# Substitutions in an antibody against a streptococcal bacteriocin immunity protein

A helical surface rich in lysine, arginine and glutamate poses an awkward problem for a binder. These side chains have charged tips that water already satisfies and hydrocarbon stems that offer nonpolar contact, so a partner must accommodate both. An antibody Fv faced such a site on a bacteriocin immunity protein from Streptococcus. Binding was never measured; all structures and outcomes here were computed predictions.

Target sequence: MEKKRQRLYDVIRQAYDYPENRENVALSQLLLAASNRLIKHSNPLLVAYQLNQDVDNYLLDNDILLPKSLCRFKQSLEKYILEEASSV

Starting Fv: VH: EVQLVQSGAEVKKPGESLKISCKGSGYNFRFYFIGWVRQMPGKGLEWMGDISPGYSNITYSEKFKVQVTISADKSISTAYLQWSSLKASDTAMYYCARDADEGDDGPETVLAYWGQGTLVTVSS VL: DIVMTQTPLSLSVTPGQPASISCRSSQSLDDSDGMIYLHWYLQKPGQSPQLLIYKISNRASGVPDRFSGSGSGTDFTLKISRVEAEDVGVYYCSQSDGDFTTFGQGTKVEIK

Predicted starting complex, target first:
């Protein structure tokens, strides 16, 4: 697995390791869908962009302020996107 | 290199306000929590709280929840710790610290990089 | 809040001899979710704290292999296999659960 793909897997795995994220059905489904796209060899950067948007839409659709556990995930995901977009 | 540079020492009287700063450099400031740690003279470390500058997500230790305000200005890569009315018991060294990178296999709450400290002295 | 209790609070060691510091948490850090982690910090005289060991047993970058951490449940240990003059300072254990961090009281290590 290329290094960019493995790094995104790690970001998603760390998010799933938090009970607050794992036990939230909607969030865990978004994380699982992103993992499945990585397994199917989708472009990792595109998977990350879509996941970030899906989480944003989830928060907006449910009028939820960003909880700390999801804040940590969003920081890691946005850092991934910025760094991998600029490291070509 | 990652650096956290804190504002200089302060000598204050009880009842005065104070805002001390912690400027981060060498990394993208908005992606990492900044924590504040108090060390009273001759005493140990006490975690006060932290902030995610990118999301303005703030957590306080229950002990400090109503005593201080934590904030950040990501446009100048700076975190702040603020009192509205200082007490003599606020005399302490105050450190800021940044969490670890993901690559260090640490959770986001591992304080990997520390500022030099700001000594605050409150006396009448 | 999880309380972290260190013993001893002070330790005098002859150079070259081993040292051991104990840290006990008020509740198990092995809960089923596995998101509560134990760390060790060193504060040398006149300096800011520095990360020494994270997640029980992982040495931070640049930390000599004479430092080791171990433990589980409520009982954790930092060992220095051969104490050197540069190892003097105050050692703190700390727990983090993703939301909150707490520190032990510290253990002062000195050379006798």
């Amino acid at each position: 697995m290329e290094k960019k793909r493995q790094r995104l897997y790690d970001v998603i795995r760390q998010a799933y390791d938090y009970p607050e994220n794992r036990e939230n059905v909607a969030l865990s489904q978004l994380l699982l869908a992103a993992s499945n796209r990585l397994i199917k060899h989708s472009n990792p950067l595109l998977v990350a962009y879509q996941l970030n948007q899906d989480v944003d839409n989830y928060l907006l659709d449910n009028d939820i302020l960003l909880p700390k556990s999801l804040c940590r995930f969003k920081q890691s995901l946005e850092k991934y996107i910025l760094e991998e977009a600029s490291s070509v | 290199e990652v650096q956290l540079v804190q504002s200089g020492a302060e000598v204050k009287k009880p009842g005065e306000s104070l805002k001390i700063s912690c400027k981060g450099s060498g990394y993208n400031f908005r992606f990492y929590f900044i924590g504040w740690v108090r060390q009273m003279p001759g005493k140990g470390l006490e975690w006060m709280g932290d902030i995610s500058p990118g999301y303005s997500n703030i957590t306080y230790s229950e002990k400090f929840k109503v005593q201080v305000t934590i904030s950040a200005d990501k446009s100048i890569s700076t975190a702040y710790l603020q009192w509205s009315s200082l007490k003599a018991s606020d005399t302490a060294m105050y450190y800021c610290a940044r969490d670890a990178d993901e690559g260090d296999d640490g959770p986001e709450t591992v304080l990997a990089y520390w500022g030099q400290g700001t000594l605050v002295t409150v006396s009448s | 809040d999880i309380v972290m209790t260190q013993t001893p609070l002070s330790l005098s060691v002859t150079p070259g001899q081993p040292a051991s510091i104990s840290c006990r948490s008020s509740q198990s850090l092995d809960d089923s979710d596995g998101m509560i982690y134990l760390h060790w910090y060193l504060q040398k005289p006149g300096q800011s704290p520095q990360l020494l060991i994270y997640k029980i047993s992982n040495r931070a970058s640049g930390v000599p292999d004479r430092f080791s951490g171990s433990g589980s449940g409520t009982d954790f240990t930092l060992k220095i296999s051969r104490v050197e003059a540069e190892d003097v300072g105050v050692y703190y254990c700390s727990q983090s659960d993703g939301d909150f961090t707490t520190f032990g009281q510290g253990t002062k290590v000195e050379i006798k």

Antibody residues are marked HC (heavy chain) or LC (light chain) and numbered sequentially along each chain. Residues without a prefix belong to the target. Each round altered the best design so far, called the template.

## Round 1: HC Pro107Ile

When HC Pro107Ile was tried, predicted binding held about steady, and the template was kept. Neither proline nor isoleucine made lasting contact with the target from this CDR-H3 position. A salt bridge between HC Asp101 and Lys79 disappeared without evident cost.

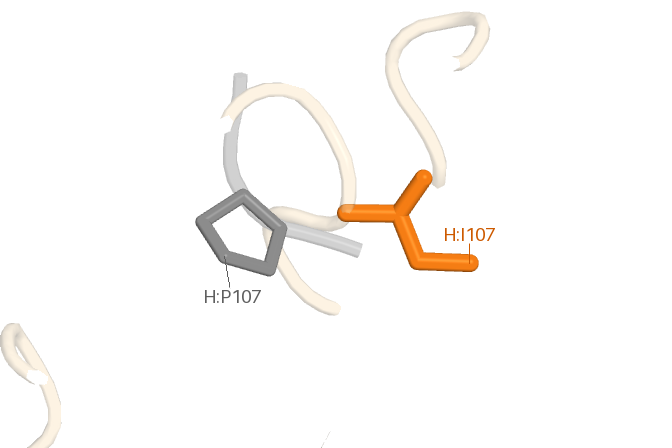
HC Pro107Ile, with the old side chain gray and the new one orange; target residues, blue in other close-ups, were too distant to draw. Here and below, any dashes link polar atoms that lie close in one sampled model; the discussion ignores those that don't recur across predictions.

## Round 2: HC Asn57Leu and LC Asp33Glu

Tighter binding was computed for HC Asn57Leu with LC Asp33Glu, and both entered the template. In CDR-H2, leucine gave up asparagine's hydrogen bond to the Leu66 backbone but still lay against Lys68 and Cys71, a plausible home for a nonpolar group.

In CDR-L1, the longer glutamate kept contact with Pro19 and reached Arg22 through a salt bridge and a backbone hydrogen bond, despite approaching the like-charged Glu23. HC Glu108 also gained a hydrogen bond to Ser76. Neither substitution could be credited alone.

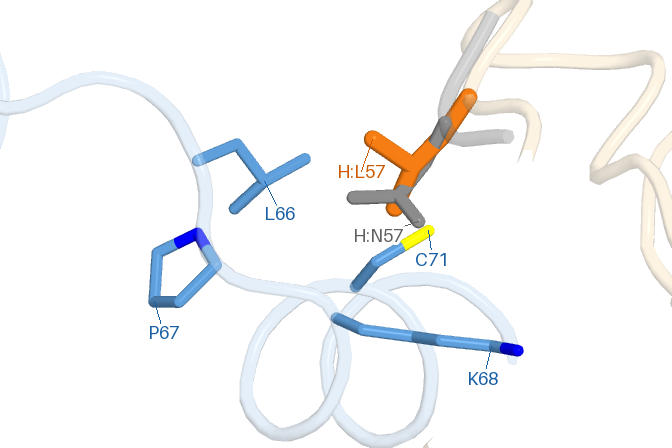
HC Asn57Leu beside target Leu66, Pro67, Lys68 and Cys71.

## Round 3: HC Thr59Asp

Grafting HC Thr59Asp onto the template loosened its modelled grip, so threonine stayed. This CDR-H2 residue had touched and hydrogen-bonded Lys68; aspartate made a salt bridge instead. Lys68 already paired with HC Asp50, so a second carboxylate may not have repaid the cost of shedding water.

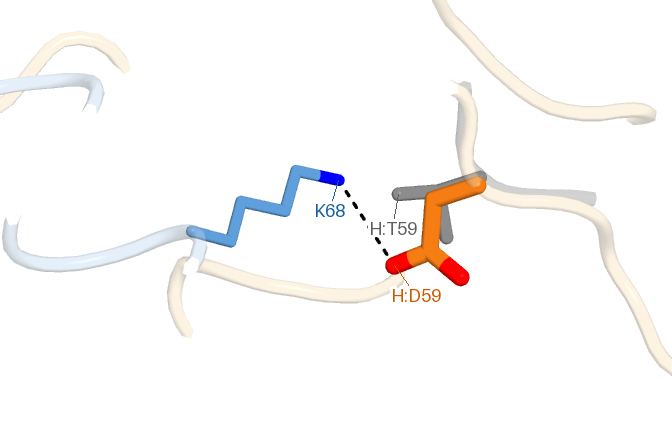
HC Thr59Asp beside target Lys68.

## Round 4: LC Asp99Tyr

LC Asp99Tyr, in CDR-L3, strengthened predicted binding and was carried forward. Aspartate had placed its negative charge near Glu20. Tyrosine hydrogen-bonded that glutamate, rested against Tyr18 and Lys68, and preserved the backbone hydrogen bond to Lys68. Replacing repulsion with complementary contact probably explained the gain. Elsewhere, LC Gly98 acquired a backbone hydrogen bond to Tyr18, while HC Glu108 released Ser76.

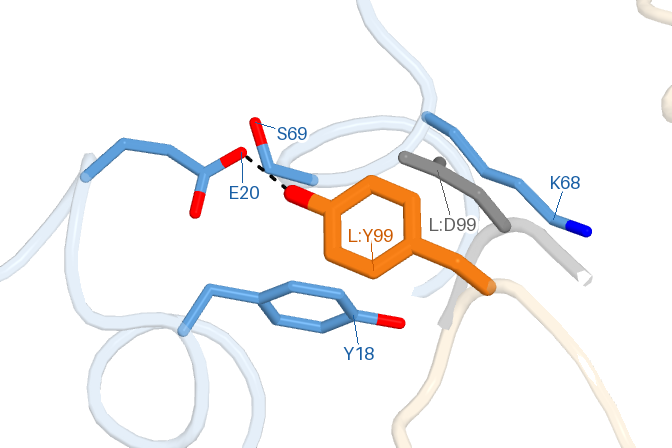
LC Asp99Tyr among target Tyr18, Glu20, Lys68 and Ser69.

## Round 5: HC Phe31Tyr and HC Asp50Ile

HC Phe31Tyr with HC Asp50Ile was predicted to be highly detrimental to binding, and both were discarded. In CDR-H1, phenylalanine had covered Glu78, Lys79 and Leu82 and made a backbone hydrogen bond to Gln75; in CDR-H2, aspartate had paired with Lys68. The variant could not be placed reliably on the target. Losing the salt bridge was a plausible cause, but the added hydroxyl could not be excluded.

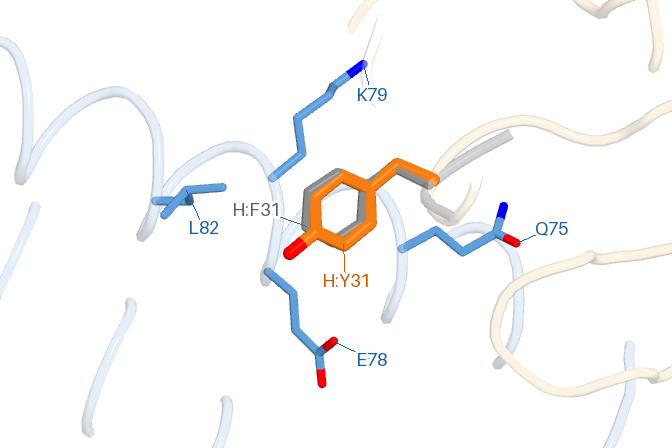
HC Phe31Tyr, laid onto the earlier design's pose, with target Gln75, Glu78, Lys79 and Leu82.

## Round 6: HC Asp99Trp

With HC Asp99Trp, modelled binding dropped, and the template stood. This CDR-H3 aspartate had formed a salt bridge with Arg72, which tryptophan only grazed. LC Gly98 also lost its bond to Tyr18, although LC Glu33 gained packing against Arg22. A large ring was apparently no replacement for the charge pair.

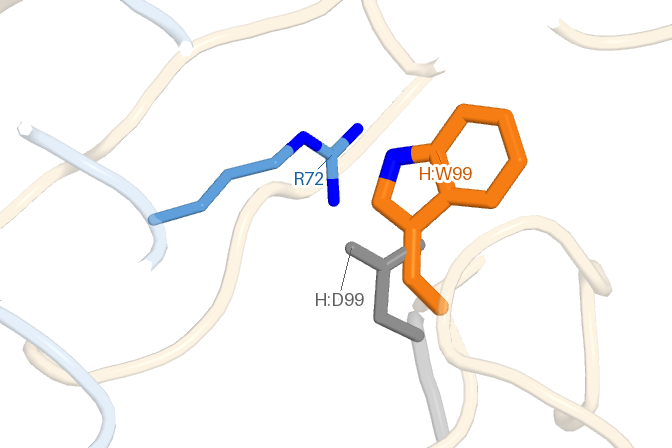
HC Asp99Trp beside target Arg72.

## Round 7: HC Leu57Asn and LC Tyr99Lys

For HC Leu57Asn with LC Tyr99Lys, computation gave weaker binding, and neither was kept. The restored asparagine regained the Leu66 backbone and still touched Cys71, but not Lys68. Lysine retained only the backbone bond to Lys68, forfeiting tyrosine's packing and its bond to Glu20; LC Gly98 also let go of Tyr18. Lost packing at either position could have contributed.

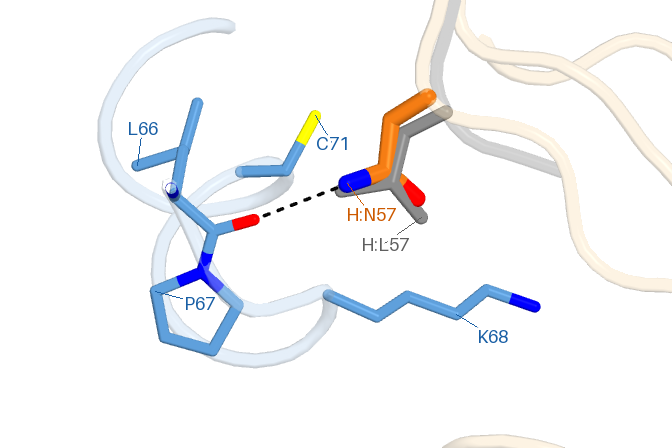
HC Leu57Asn beside target Leu66, Pro67, Lys68 and Cys71.

## Round 8: HC Glu108Phe

Adding HC Glu108Phe to the template left its predicted grip essentially unchanged, and it was not adopted. This CDR-H3 position exchanged a backbone hydrogen bond to Arg72 for contact with Asp17 and Tyr18, while LC Glu33 settled against Arg22. The gains and the loss may have cancelled.

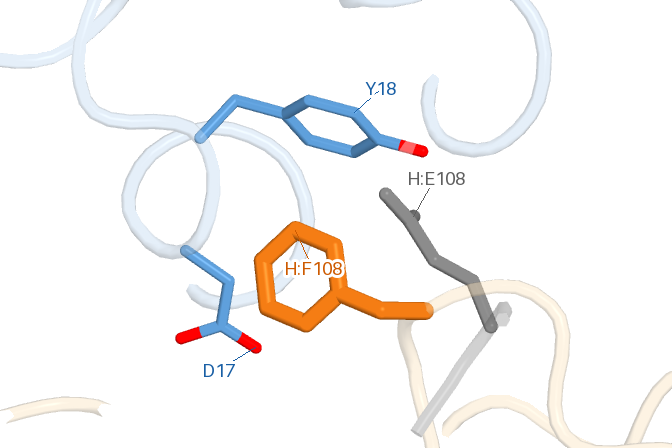
HC Glu108Phe with target Asp17 and Tyr18, the old binder laid onto the new pose.

## Round 9: HC Arg30Asn

HC Arg30Asn, in CDR-H1, left computed binding much as it was, so arginine remained. Although it had paired with Glu78 in the starting design, in the template it merely brushed Gln75 and Leu82. Asparagine skimmed Gln75 alone, suggesting there had been little to lose.

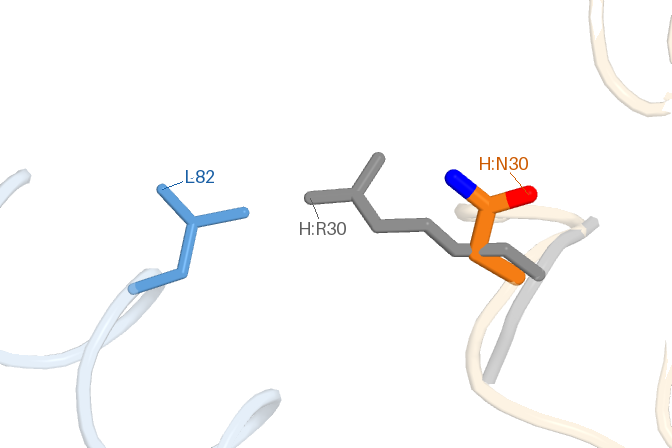
HC Arg30Asn near target Leu82.

## Round 10: HC Tyr55Arg

Relative to the template, HC Tyr55Arg was expected to harm binding severely and was rejected. The CDR-H2 tyrosine had nestled among Leu66, Cys71, Lys74 and Gln75 while hydrogen-bonding Glu78. Arginine formed a salt bridge with Glu78, but lost Gln75 and brought positive charge close to Lys74. The bond from LC Gly98 to Tyr18 vanished too. Repulsion and poorer fit probably outweighed the new charge pair.

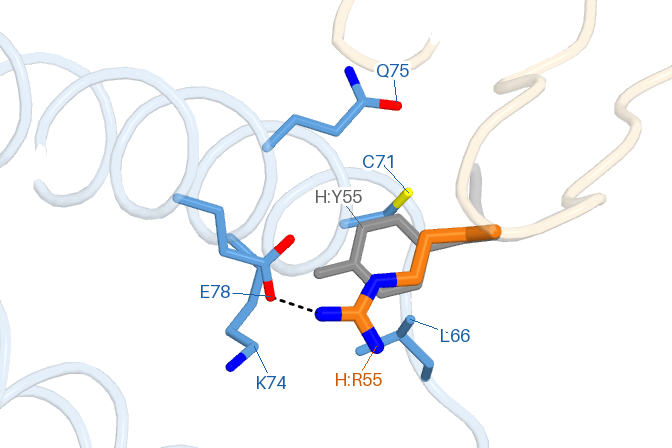
HC Tyr55Arg among target Leu66, Cys71, Lys74, Gln75 and Glu78.

## Round 11: HC Phe33Trp

When HC Phe33Trp was tried, predicted binding fell sharply, and phenylalanine was retained. Its ring, in CDR-H1, had fitted against Lys68, Cys71, Arg72 and Gln75 on successive helical turns. Tryptophan kept Lys68 and Cys71 but lost the others, suggesting that the larger ring could not sit in the same space.

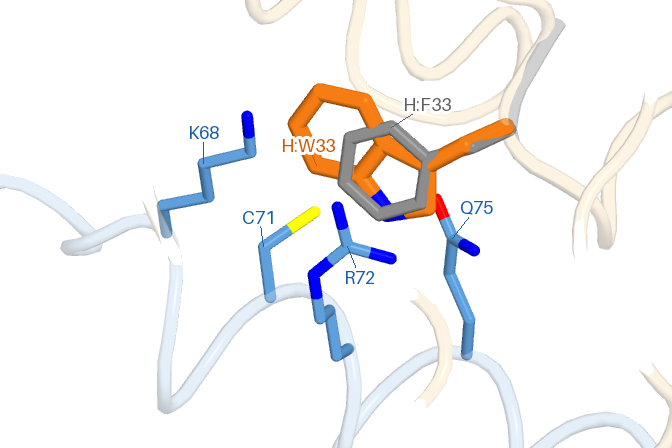
HC Phe33Trp facing target Lys68, Cys71, Arg72 and Gln75.

## Round 12: HC Phe33Asp

Far weaker binding was computed for HC Phe33Asp, which was set aside. No dependable bound structure emerged, so its contacts were unknown. Despite the nearby positive charges of Lys68 and Arg72, a small acid apparently could not replace the ring. Together with tryptophan, it pointed to a need for nonpolar surface of a particular size.

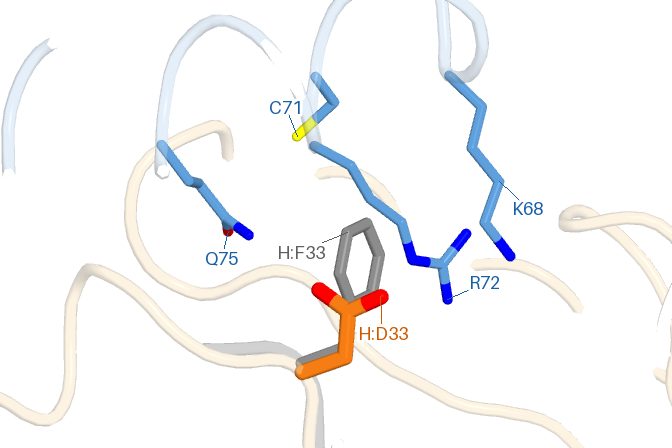
HC Phe33Asp, laid onto the earlier design's pose, with target Lys68, Cys71, Arg72 and Gln75.

## Round 13: HC Tyr32His and LC Ser32Glu

Grafting HC Tyr32His and LC Ser32Glu onto the template left its modelled grip about the same, and neither was carried forward. In CDR-H1, histidine preserved tyrosine's hydrogen bond to Lys79 without its packing. In CDR-L1, serine had hardly reached Arg22, and glutamate found no stable partner. The contacts lost appeared to be minor.

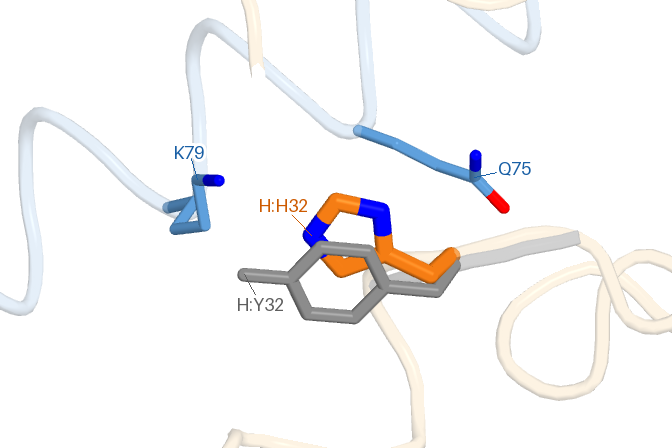
HC Tyr32His beside target Gln75 and Lys79.

## Round 14: HC Asp99Glu

HC Asp99Glu, in CDR-H3, strengthened predicted binding and joined the template. Both acids formed a salt bridge with Arg72, so the contacts alone did not explain the improvement. Glutamate's extra methylene may have let the charges meet in a more relaxed geometry.

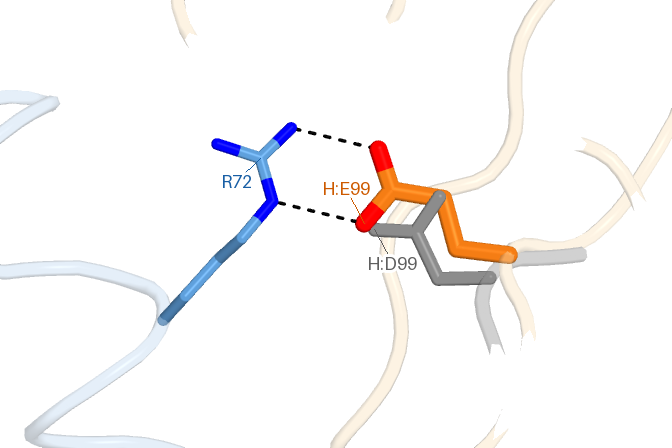
HC Asp99Glu beside target Arg72.

## Round 15: HC Ala100Ile and HC Pro107Ile

HC Ala100Ile with HC Pro107Ile was predicted to be very damaging to binding, and the pair was dropped. HC position 100 had no persistent target contact before or after. HC Ile107 newly touched Gln14 and Tyr18, with a backbone hydrogen bond to Gln14.

However, the salt bridges from HC Asp101 to Lys79 and from HC Glu102 to Arg7 broke, and HC Phe31 lost packing against Gln75. Because HC Pro107Ile alone had been neutral on an earlier template, the bulk of HC Ile100, or the combination, may have reshaped CDR-H3.

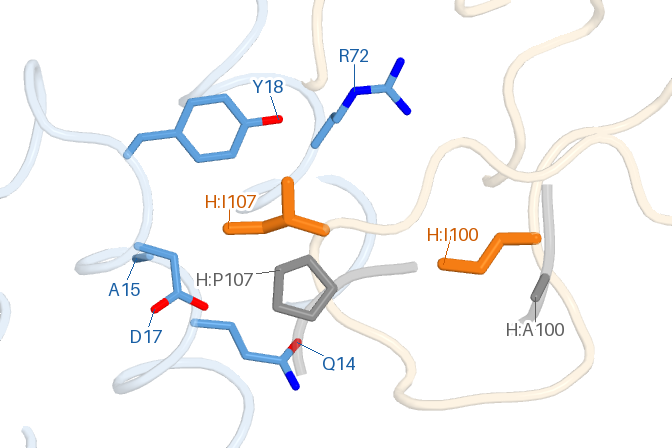
HC Pro107Ile and HC Ala100Ile with target Gln14, Ala15, Asp17, Tyr18 and Arg72.

## Round 16: HC Ala100Ile and HC Glu108Leu

With HC Ala100Ile and HC Glu108Leu, modelled binding dropped, leaving the template in place. Neither new residue held on to the target, and the glutamate had only grazed Arg72. HC Asp101 again lost Lys79. Suspicion fell on the shared HC Ile100, although it was never tested alone.

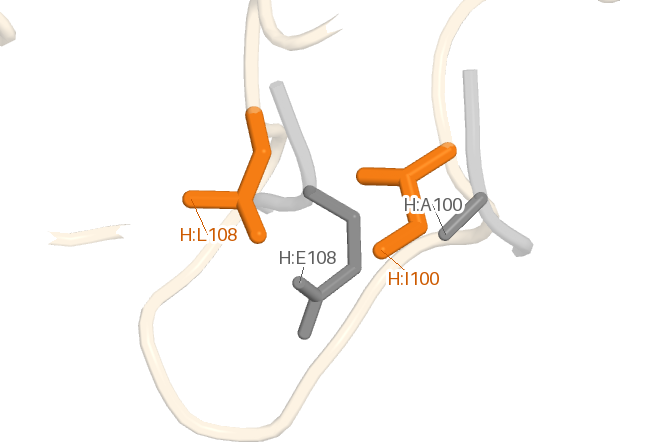
HC Glu108Leu and HC Ala100Ile, with no target residue near enough to draw.

## Round 17: HC Leu57Glu and LC Gly98Glu

For HC Leu57Glu with LC Gly98Glu, computation gave much weaker binding, and both were rejected. HC Glu57 touched Cys71 but lost leucine's contacts with Pro67 and Lys68. In CDR-L3, LC Glu98 kept the backbone hydrogen bond to Arg72 and reached Tyr18, but set its charge near Glu20.

Packing also disappeared between HC Thr59 and Lys68, HC Thr109 and Arg72, and LC Tyr99 and Tyr18. Either new acid could have unsettled the interface.

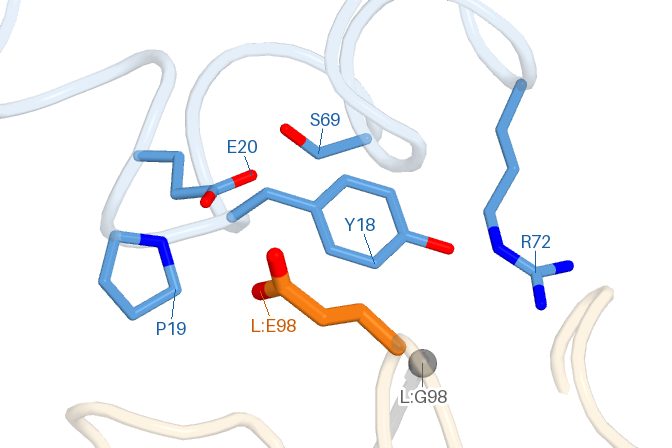
LC Gly98Glu among target Tyr18, Pro19, Glu20, Ser69 and Arg72.

## The resulting design

The best design carried HC Asn57Leu, HC Asp99Glu, LC Asp33Glu and LC Asp99Tyr. It was predicted to bind far better than the starting Fv, with a confidently modelled interface.

Final Fv: VH: EVQLVQSGAEVKKPGESLKISCKGSGYNFRFYFIGWVRQMPGKGLEWMGDISPGYSLITYSEKFKVQVTISADKSISTAYLQWSSLKASDTAMYYCAREADEGDDGPETVLAYWGQGTLVTVSS VL: DIVMTQTPLSLSVTPGQPASISCRSSQSLDDSEGMIYLHWYLQKPGQSPQLLIYKISNRASGVPDRFSGSGSGTDFTLKISRVEAEDVGVYYCSQSDGYFTTFGQGTKVEIK

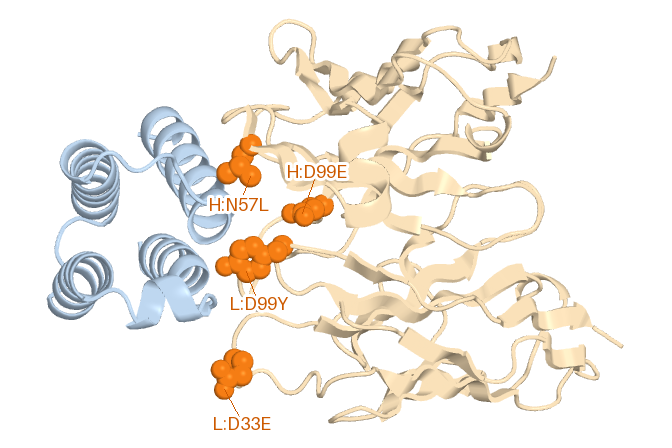
The final complex, with the target pale blue, the binder pale orange and the substituted side chains as orange spheres.

## What the predictions favored

The predictions favored well-fitted aromatic rings against the target helix: HC Phe33 between Lys68 and Gln75, and HC Tyr55 beside Cys71, bonding to Glu78. HC Phe31 extended this cover toward Leu82, and LC Tyr99 linked Tyr18, Glu20 and Lys68. Nonpolar HC Leu57 lay against Pro67, Lys68 and Cys71, although its benefit was never separated from that of LC Glu33, whose Arg22 contact was absent from the final interface.

Acids surrounded this core, each with a basic partner: HC Asp50 with Lys68, HC Asp101 with Lys79, HC Glu102 with Arg7 and Lys79, and HC Glu99, preferred over aspartate, with Arg72.

The predictions argued against a larger ring or a small acid at HC position 33, a second acid beside Lys68, positive charge near Lys74 and negative charge near Glu20. Less certainly, they also favored keeping HC Ala100 and LC Gly98 small.